Engineer: The binder covers a stretch of β-strands, and a neighboring helical patch, on a putative ester cyclase from Sphingosinicella soli.

Target: MMDIQKANKAAFRAYLEAPIGDAAAIERYIHPDIILPPDIEGGVAGLKRLYDVYATQFEMSSAVTDLVAEDDLVMARVLTRGRHIGEYMGLPGTGRPFEVEEMLIARFVDGKQIEVWRVADRLSLFQQLGGRTEDLTHPA

Starting minibinder: MKKISDLTVDEAIRLMSKEFGVDYKEAKKIEPYFEKAAKEFLAFAKKYKFSDERSLEFLKWLFALFLKTYKILNS

The two are predicted to dock like this:
Amino acid sequence: MMDIQKANKAAFRAYLEAPIGDAAAIERYIHPDIILPPDIEGGVAGLKRLYDVYATQFEMSSAVTDLVAEDDLVMARVLTRGRHIGEYMGLPGTGRPFEVEEMLIARFVDGKQIEVWRVADRLSLFQQLGGRTEDLTHPA
Amino acid sequence: MKKISDLTVDEAIRLMSKEFGVDYKEAKKIEPYFEKAAKEFLAFAKKYKFSDERSLEFLKWLFALFLKTYKILNS
Repeated sequence: MMDIQKANKAAFRAYLEAPIGDAAAIERYIHPDIILPPDIEGGVAGLKRLYDVYATQFEMSSAVTDLVAEDDLVMARVLTRGRHIGEYMGLPGTGRPFEVEEMLIARFVDGKQIEVWRVADRLSLFQQLGGRTEDLTHPA
Repeated sequence: MKKISDLTVDEAIRLMSKEFGVDYKEAKKIEPYFEKAAKEFLAFAKKYKFSDERSLEFLKWLFALFLKTYKILNS
């Protein structure tokens, strides 16, 4: 009998390392009733639209650097590397390389993600692309 | 002892100050970058009853991420 935590870790890695917007990966690993972060509306359809936008902005690939499971949850650290090819946050495609770390937590049911929490180092990304980060944040 | 998932953000920063061996005042400087994600994570960890071990592990990942961000933005 397969260890469910081991299977969920493998599923999360496979999804996170798949090409962005890969329809087969979404169908296989994303529950249709998934609860996504609030900035992604419209469930799976909204997620696909977000990936379509990302594909106009970046050429990128991702590698899982850490995975930890507890019960039906998997926590991941992901390193995404790429090149800036289209408009993002007011910056035209600069051709600049970038490297962004992300952290995610997903709850799994029947091998599919049904709830996700995510954070990415967006300020570092913006600075790497030549943006002025002082215009985006106000230190307390 | 209070569960890690029940910490406030400031309490989480104090814990990270100890874990990383950095002075509290220096650790507090990352709060503008760390606060939103930490608050969201702690709420998620409370909702799903994370063990203190897993909560600590994830908080350390999160703090390290935003410590790097802070250094980049202030270098």

What does that surface offer?

Analyst: The target's strands present a hydrophobic patch of Val68, Leu73, Met75, Met103, Ile105, Trp117 and Val119, edged by charged residues such as Glu70, Arg107 and Glu115. The binder covers it with helices 2 and 3 and their connecting loop. All structures and binding outcomes here are computed, not measured.

Engineer: Take A37V, Y48L, L65F and F66W. In helix 2, Ala37 grazes target Trp117 and Val119, and Tyr48 hydrogen-bonds to target Arg107 and Glu115. In helix 3, Leu65 meets target Glu101, Met103 and Asp121, and Phe66 meets Val119.

Analyst: The predicted effect is strongly negative, with no reliable binding mode. Leucine cannot make tyrosine's hydrogen bonds, and the larger side chains may crowd the interface, but the causes are inseparable.

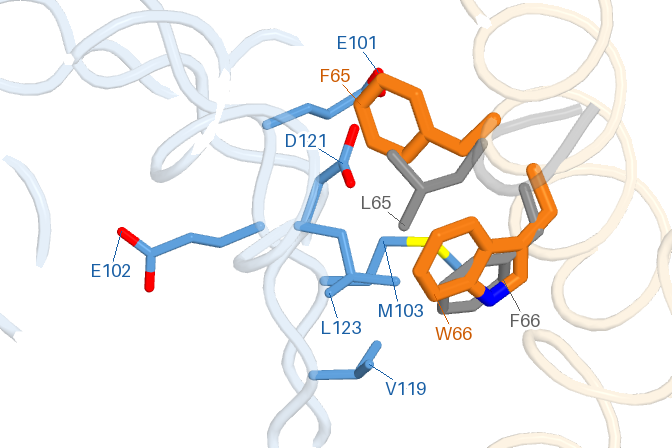
L65F and F66W overlaid on the baseline pose near Met103, Val119 and Asp121, with old side chains gray, new ones orange and target residues blue. Only one of the repeated predictions is pictured each time, with dashes for its possible hydrogen bonds; the text follows the consensus of the predictions, so the two can differ.

Engineer: What about Y48F with L65D, changing the same tyrosine and leucine?

Analyst: Predicted affinity is much lower, and the binder's placement is uncertain. Phenylalanine lacks the hydroxyl, while aspartate would bring negative charge near target Glu101 and Asp121. Either could be costly.

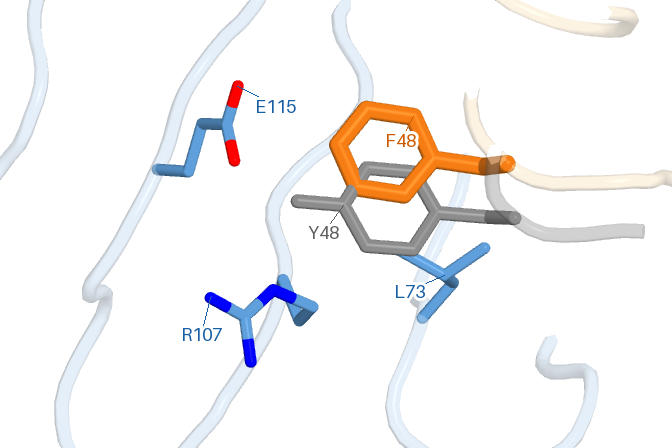
Y48F beside target Leu73, Arg107 and Glu115.

Engineer: And F41L with L62F? Binder Phe41 rests against target Ile105 and Trp117, and binder Leu62 against Met103.

Analyst: The pair is predicted to be highly deleterious. Leu41 touches target Met75 instead, and Phe62 reaches Met103 and Val119. The binder shifts, and its Ser51 loses the hydrogen bonds to target Glu70. Relocating an aromatic ring seems to spoil the fit.

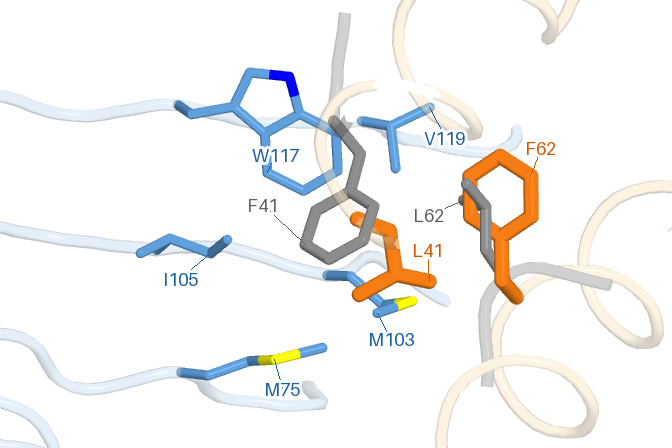
L62F and F41L among target Met75, Met103, Ile105, Trp117 and Val119.

Engineer: Consider F44H and L65A. Binder Phe44 contacts target Leu73, Ile105, Glu115 and Trp117, while Leu65 lies over Met103 and its acidic neighbors.

Analyst: Predicted affinity is lower. His44 keeps only Trp117, Ala65 hardly reaches the target, and binder Tyr48 loses its hydrogen bond to Arg107. Both smaller side chains probably bury less hydrophobic surface.

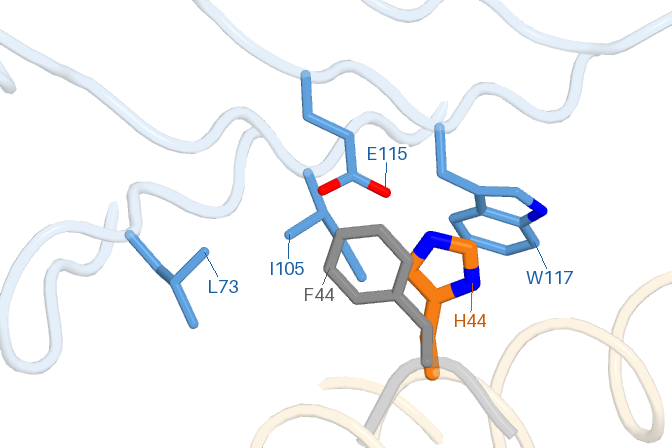
F44H with target Leu73, Ile105, Glu115 and Trp117.

Engineer: How do R54K and L62H fare? In helix 3, Arg54 lies along target Val68, Glu70 and Met75, and Leu62 touches Met103.

Analyst: The predicted effect is sharply negative, and no dependable complex emerges. Lysine keeps the charge but lacks arginine's flat guanidinium group, and histidine brings polarity to a greasy site. Both are plausible causes.

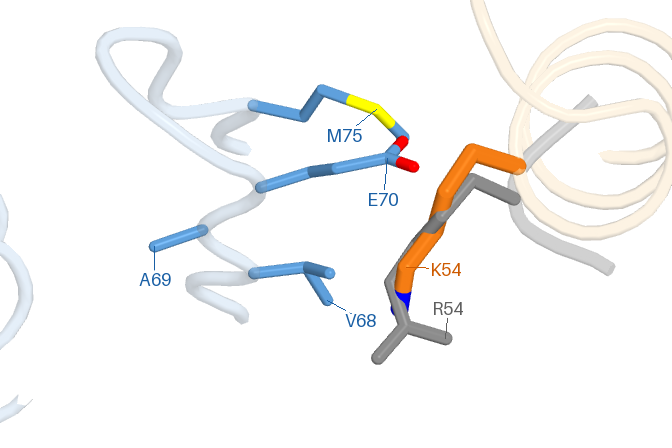
R54K near target Val68, Glu70 and Met75.

Engineer: Then A37P with L62M, changing the alanine that skims target Trp117 and Val119 and the leucine on Met103?

Analyst: This is predicted to be beneficial, and it becomes the baseline. Pro37 sits against Val119 and Met62 keeps Met103, although binder Leu65 loses its own Met103 contact. Proline may fill a small gap, and flexible methionine may fit more easily than leucine.

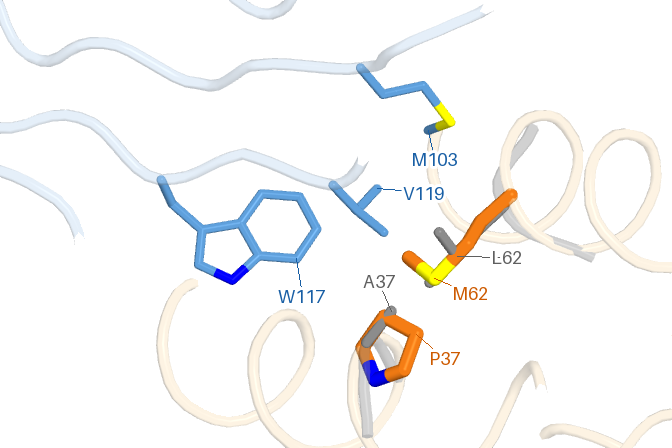
L62M and A37P beside target Met103, Trp117 and Val119.

Engineer: Suppose K47N comes with M62L. Binder Lys47 forms a salt bridge with target Glu115, and Met62 touches Met103.

Analyst: Predicted affinity falls. Asn47 has no lasting target contact, and a salt bridge between binder Lys68 and target Glu101 also disappears. Leu62 keeps Met103, and Leu65 regains it. The lost charge pairs are a likely cost, though the return to leucine may contribute.

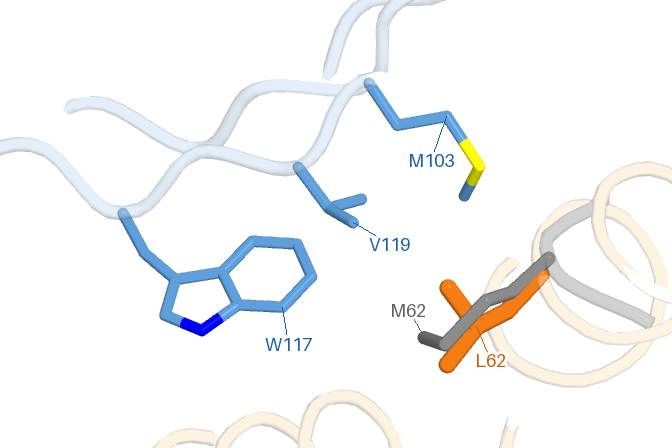
M62L near target Met103, Trp117 and Val119.

Engineer: What of Y33W, R54Y, K68H and I72Y? Binder Tyr33 touches target Leu123 and Pro139, Arg54 spans Val68, Glu70 and Met75, Lys68 pairs with Glu101, and Ile72 brushes Gln127.

Analyst: Together they are predicted to be strongly deleterious. Tyr54 adds target Leu73 and a hydrogen bond to the Met75 backbone, but Trp33 keeps only Leu123, and neither His68 nor Tyr72 holds a contact. Binder Tyr48 also loses its bond to Arg107. These losses, including the salt bridge, may outweigh the gains.

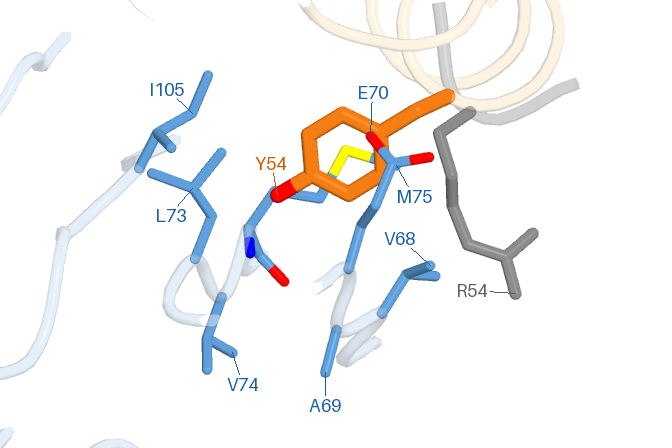
R54Y among target Val68, Glu70, Leu73 and Met75.

Engineer: Take F41L, K47F, S51V and L73F. Binder Phe41 touches target Ile105 and Trp117, Lys47 pairs with Glu115, and Ser51 hydrogen-bonds to Glu70. The binder's own Leu73 meets target Leu123 and Thr133.

Analyst: Predicted affinity drops steeply, leaving no trustworthy pose. Hydrophobic side chains cannot replace the lysine's charge or the serine's hydroxyl, which may explain part of it.

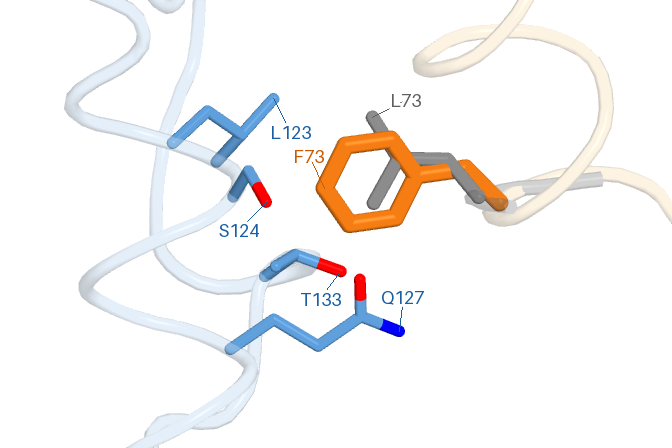
Binder L73F overlaid on the baseline pose near target Leu123, Gln127 and Thr133.

Engineer: And F41Q, K47L, M62K and L73F? That changes three of the same binder residues, plus Met62 on target Met103.

Analyst: The predicted effect is again very negative, with the complex unresolved. Glutamine and lysine would put polar groups on the hydrophobic patch, while Leu47 cannot form the salt bridge. No single substitution can be blamed.

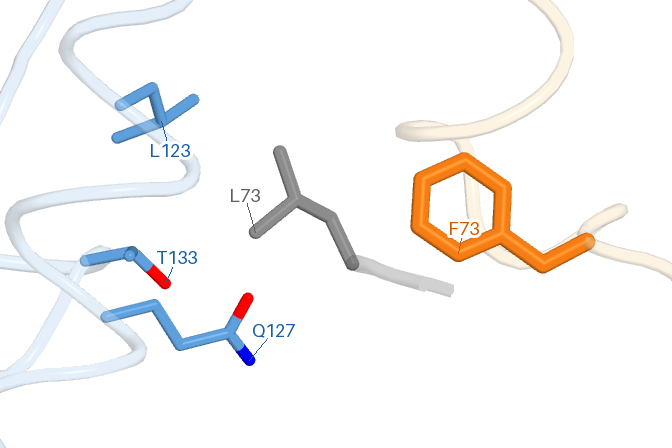
Binder L73F superimposed on the baseline pose beside target Leu123, Gln127 and Thr133.

Engineer: How about E40V and S51N? Binder Glu40 leans on and hydrogen-bonds to target Trp117, while Ser51 bonds to Glu70 through both backbone and side chain.

Analyst: Predicted affinity is far lower, and no convincing arrangement appears. Valine cannot accept Glu40's hydrogen bond, and asparagine, though polar, may not reproduce serine's compact geometry.

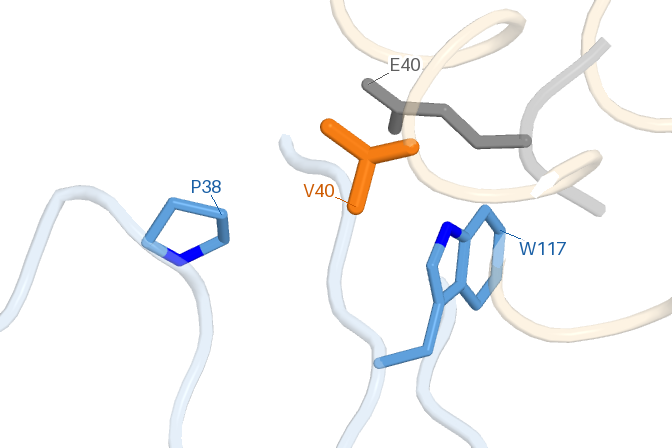
E40V beside target Pro38 and Trp117.

Engineer: Consider A12V with R54W. Ala12, in binder helix 1, has no persistent target contact, and Arg54 covers target Val68, Glu70 and Met75.

Analyst: The predicted effect is positive, so both enter the baseline. Trp54 keeps those partners, adds target Leu73, Val74 and Ile105, and hydrogen-bonds to the Val68 backbone. Binder Phe44, Phe50 and Met62 give up some packing. The broad indole probably drives the gain, although Val12, still off the interface, could act through the fold.

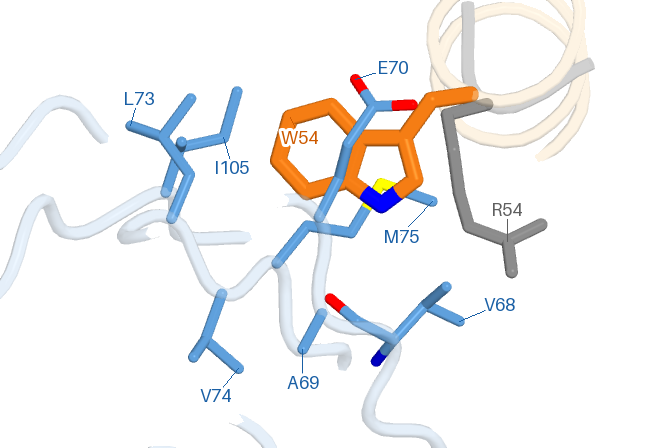
R54W among target Val68, Glu70, Leu73, Val74, Met75 and Ile105.

Engineer: What about Y48K and F50M? Binder Tyr48 contacts target Leu73 and Arg107 and hydrogen-bonds to Glu115. Phe50, in the loop, covers target Leu73 and Ile105.

Analyst: This variant is predicted to be deleterious. Met50 keeps both contacts, and Lys48 forms a salt bridge with Glu115 but sits close to positive Arg107. Binder Glu40 loses its hydrogen bond to Trp117, and Trp54 loses some packing. Repulsion and the missing ring may outweigh the new charge pair.

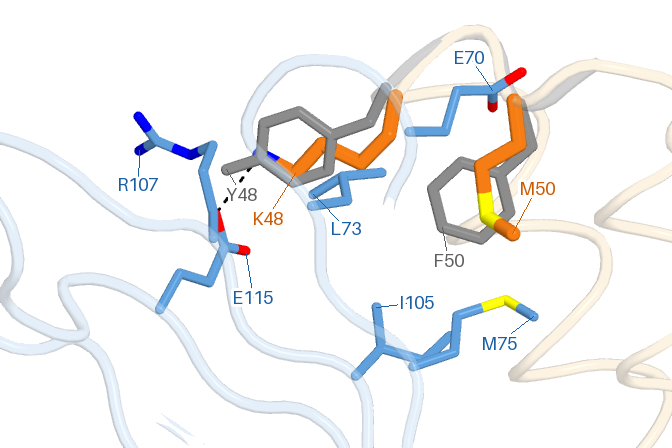
Y48K and F50M near target Leu73, Ile105, Arg107 and Glu115.

Engineer: And F20M with E57Q? Phe20, in binder helix 1, makes no steady contact, while Glu57, in helix 3, touches target Met75.

Analyst: They are predicted to be neutral, so the baseline stands. Met20 stays off the interface, Gln57 keeps Met75, and binder Met62 picks up Val119. The Met75 contact apparently does not need a charge.

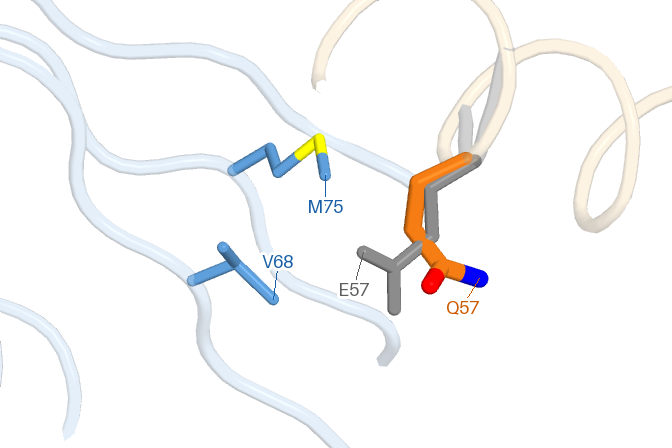
E57Q beside target Val68 and Met75.

Engineer: Take Y33F, W54A, F58W and M62Y. Binder Tyr33 touches target Leu123, and Trp54 spreads from Val68 to Ile105. Phe58 sits among target Met75, Met103, Ile105 and Trp117, and Met62 only skims the patch.

Analyst: The predicted effect is heavily negative, with no credible docking. Alanine would strip away Trp54's packing, while the larger rings at 58 and 62 may overfill the center.

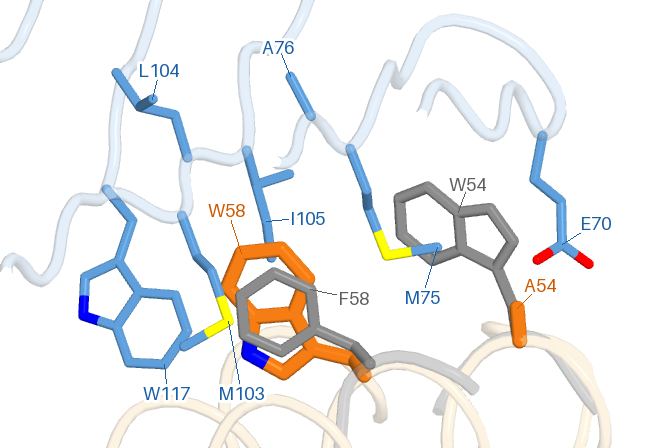
F58W and W54A among target Glu70, Met75, Met103, Ile105 and Trp117.

Engineer: What about Y48H, F50M, W54R and E57Q? Binder Tyr48 bonds to target Glu115, Phe50 covers target Leu73 and Ile105, Trp54 has its broad footprint around Val68, and Glu57 touches Met75.

Analyst: Predicted affinity is higher, and all four are carried forward. His48 preserves tyrosine's packing and the Glu115 hydrogen bond, Met50 and Gln57 keep their predecessors' partners, and Arg54 returns to Val68, Glu70 and Met75. Binder Pro37 and Met62 gain target Trp117 and Phe58 gains Leu104, while Phe41 loses Ile105. Contacts alone do not explain the improvement, since position 54 now covers less. Met50's presence here does suggest that lysine was the problem in the Y48K variant.

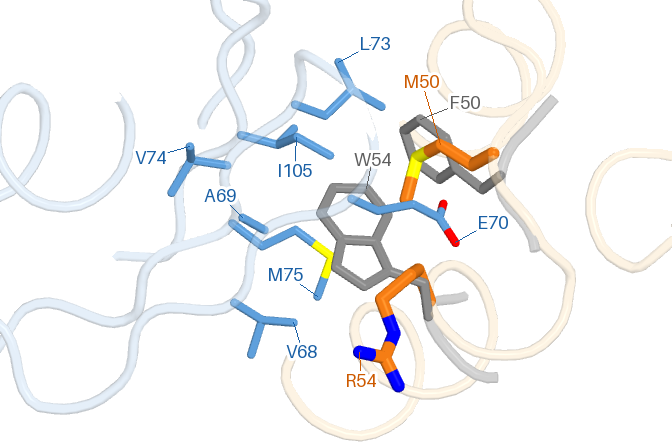
W54R and F50M near target Val68, Glu70, Leu73, Met75 and Ile105.

Engineer: Which design is best overall?

Analyst: This one, which carries A12V, A37P, Y48H, F50M, E57Q and L62M. Its modelled interface is confident, and its predicted affinity is far higher than at the start.

Final minibinder: MKKISDLTVDEVIRLMSKEFGVDYKEAKKIEPYFEKPAKEFLAFAKKHKMSDERSLQFLKWMFALFLKTYKILNS

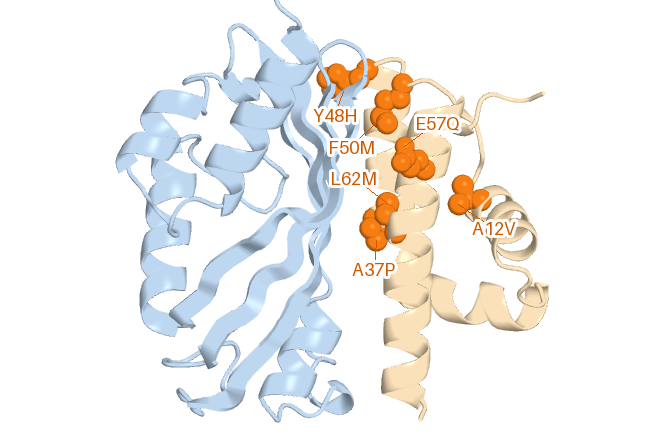
The final complex, with the target pale blue, the binder pale orange and side chains that differ from the start as orange spheres.

Engineer: So what does this target want from a binder?

Analyst: The predictions favor an aromatic core of binder Phe41, Phe44, Phe58 and Trp61 over the hydrophobic strands, supported by Pro37, Met50, Met62 and Leu65. Position 54 suits a long or broad side chain, arginine or tryptophan depending on its neighbors.

At the rim, they favor matched polar partners: binder Glu40 for target Trp117, Lys47 for Glu115, and Ser51 for Glu70. Position 48 suits a ring that can hydrogen-bond to Glu115, such as histidine or tyrosine.

Because the substitutions come in groups, the cautions are inferences. The predictions favor avoiding polar groups or bigger rings in the center, smaller core residues, lysine beside target Arg107, and hydrophobic replacements for the rim's polar anchors.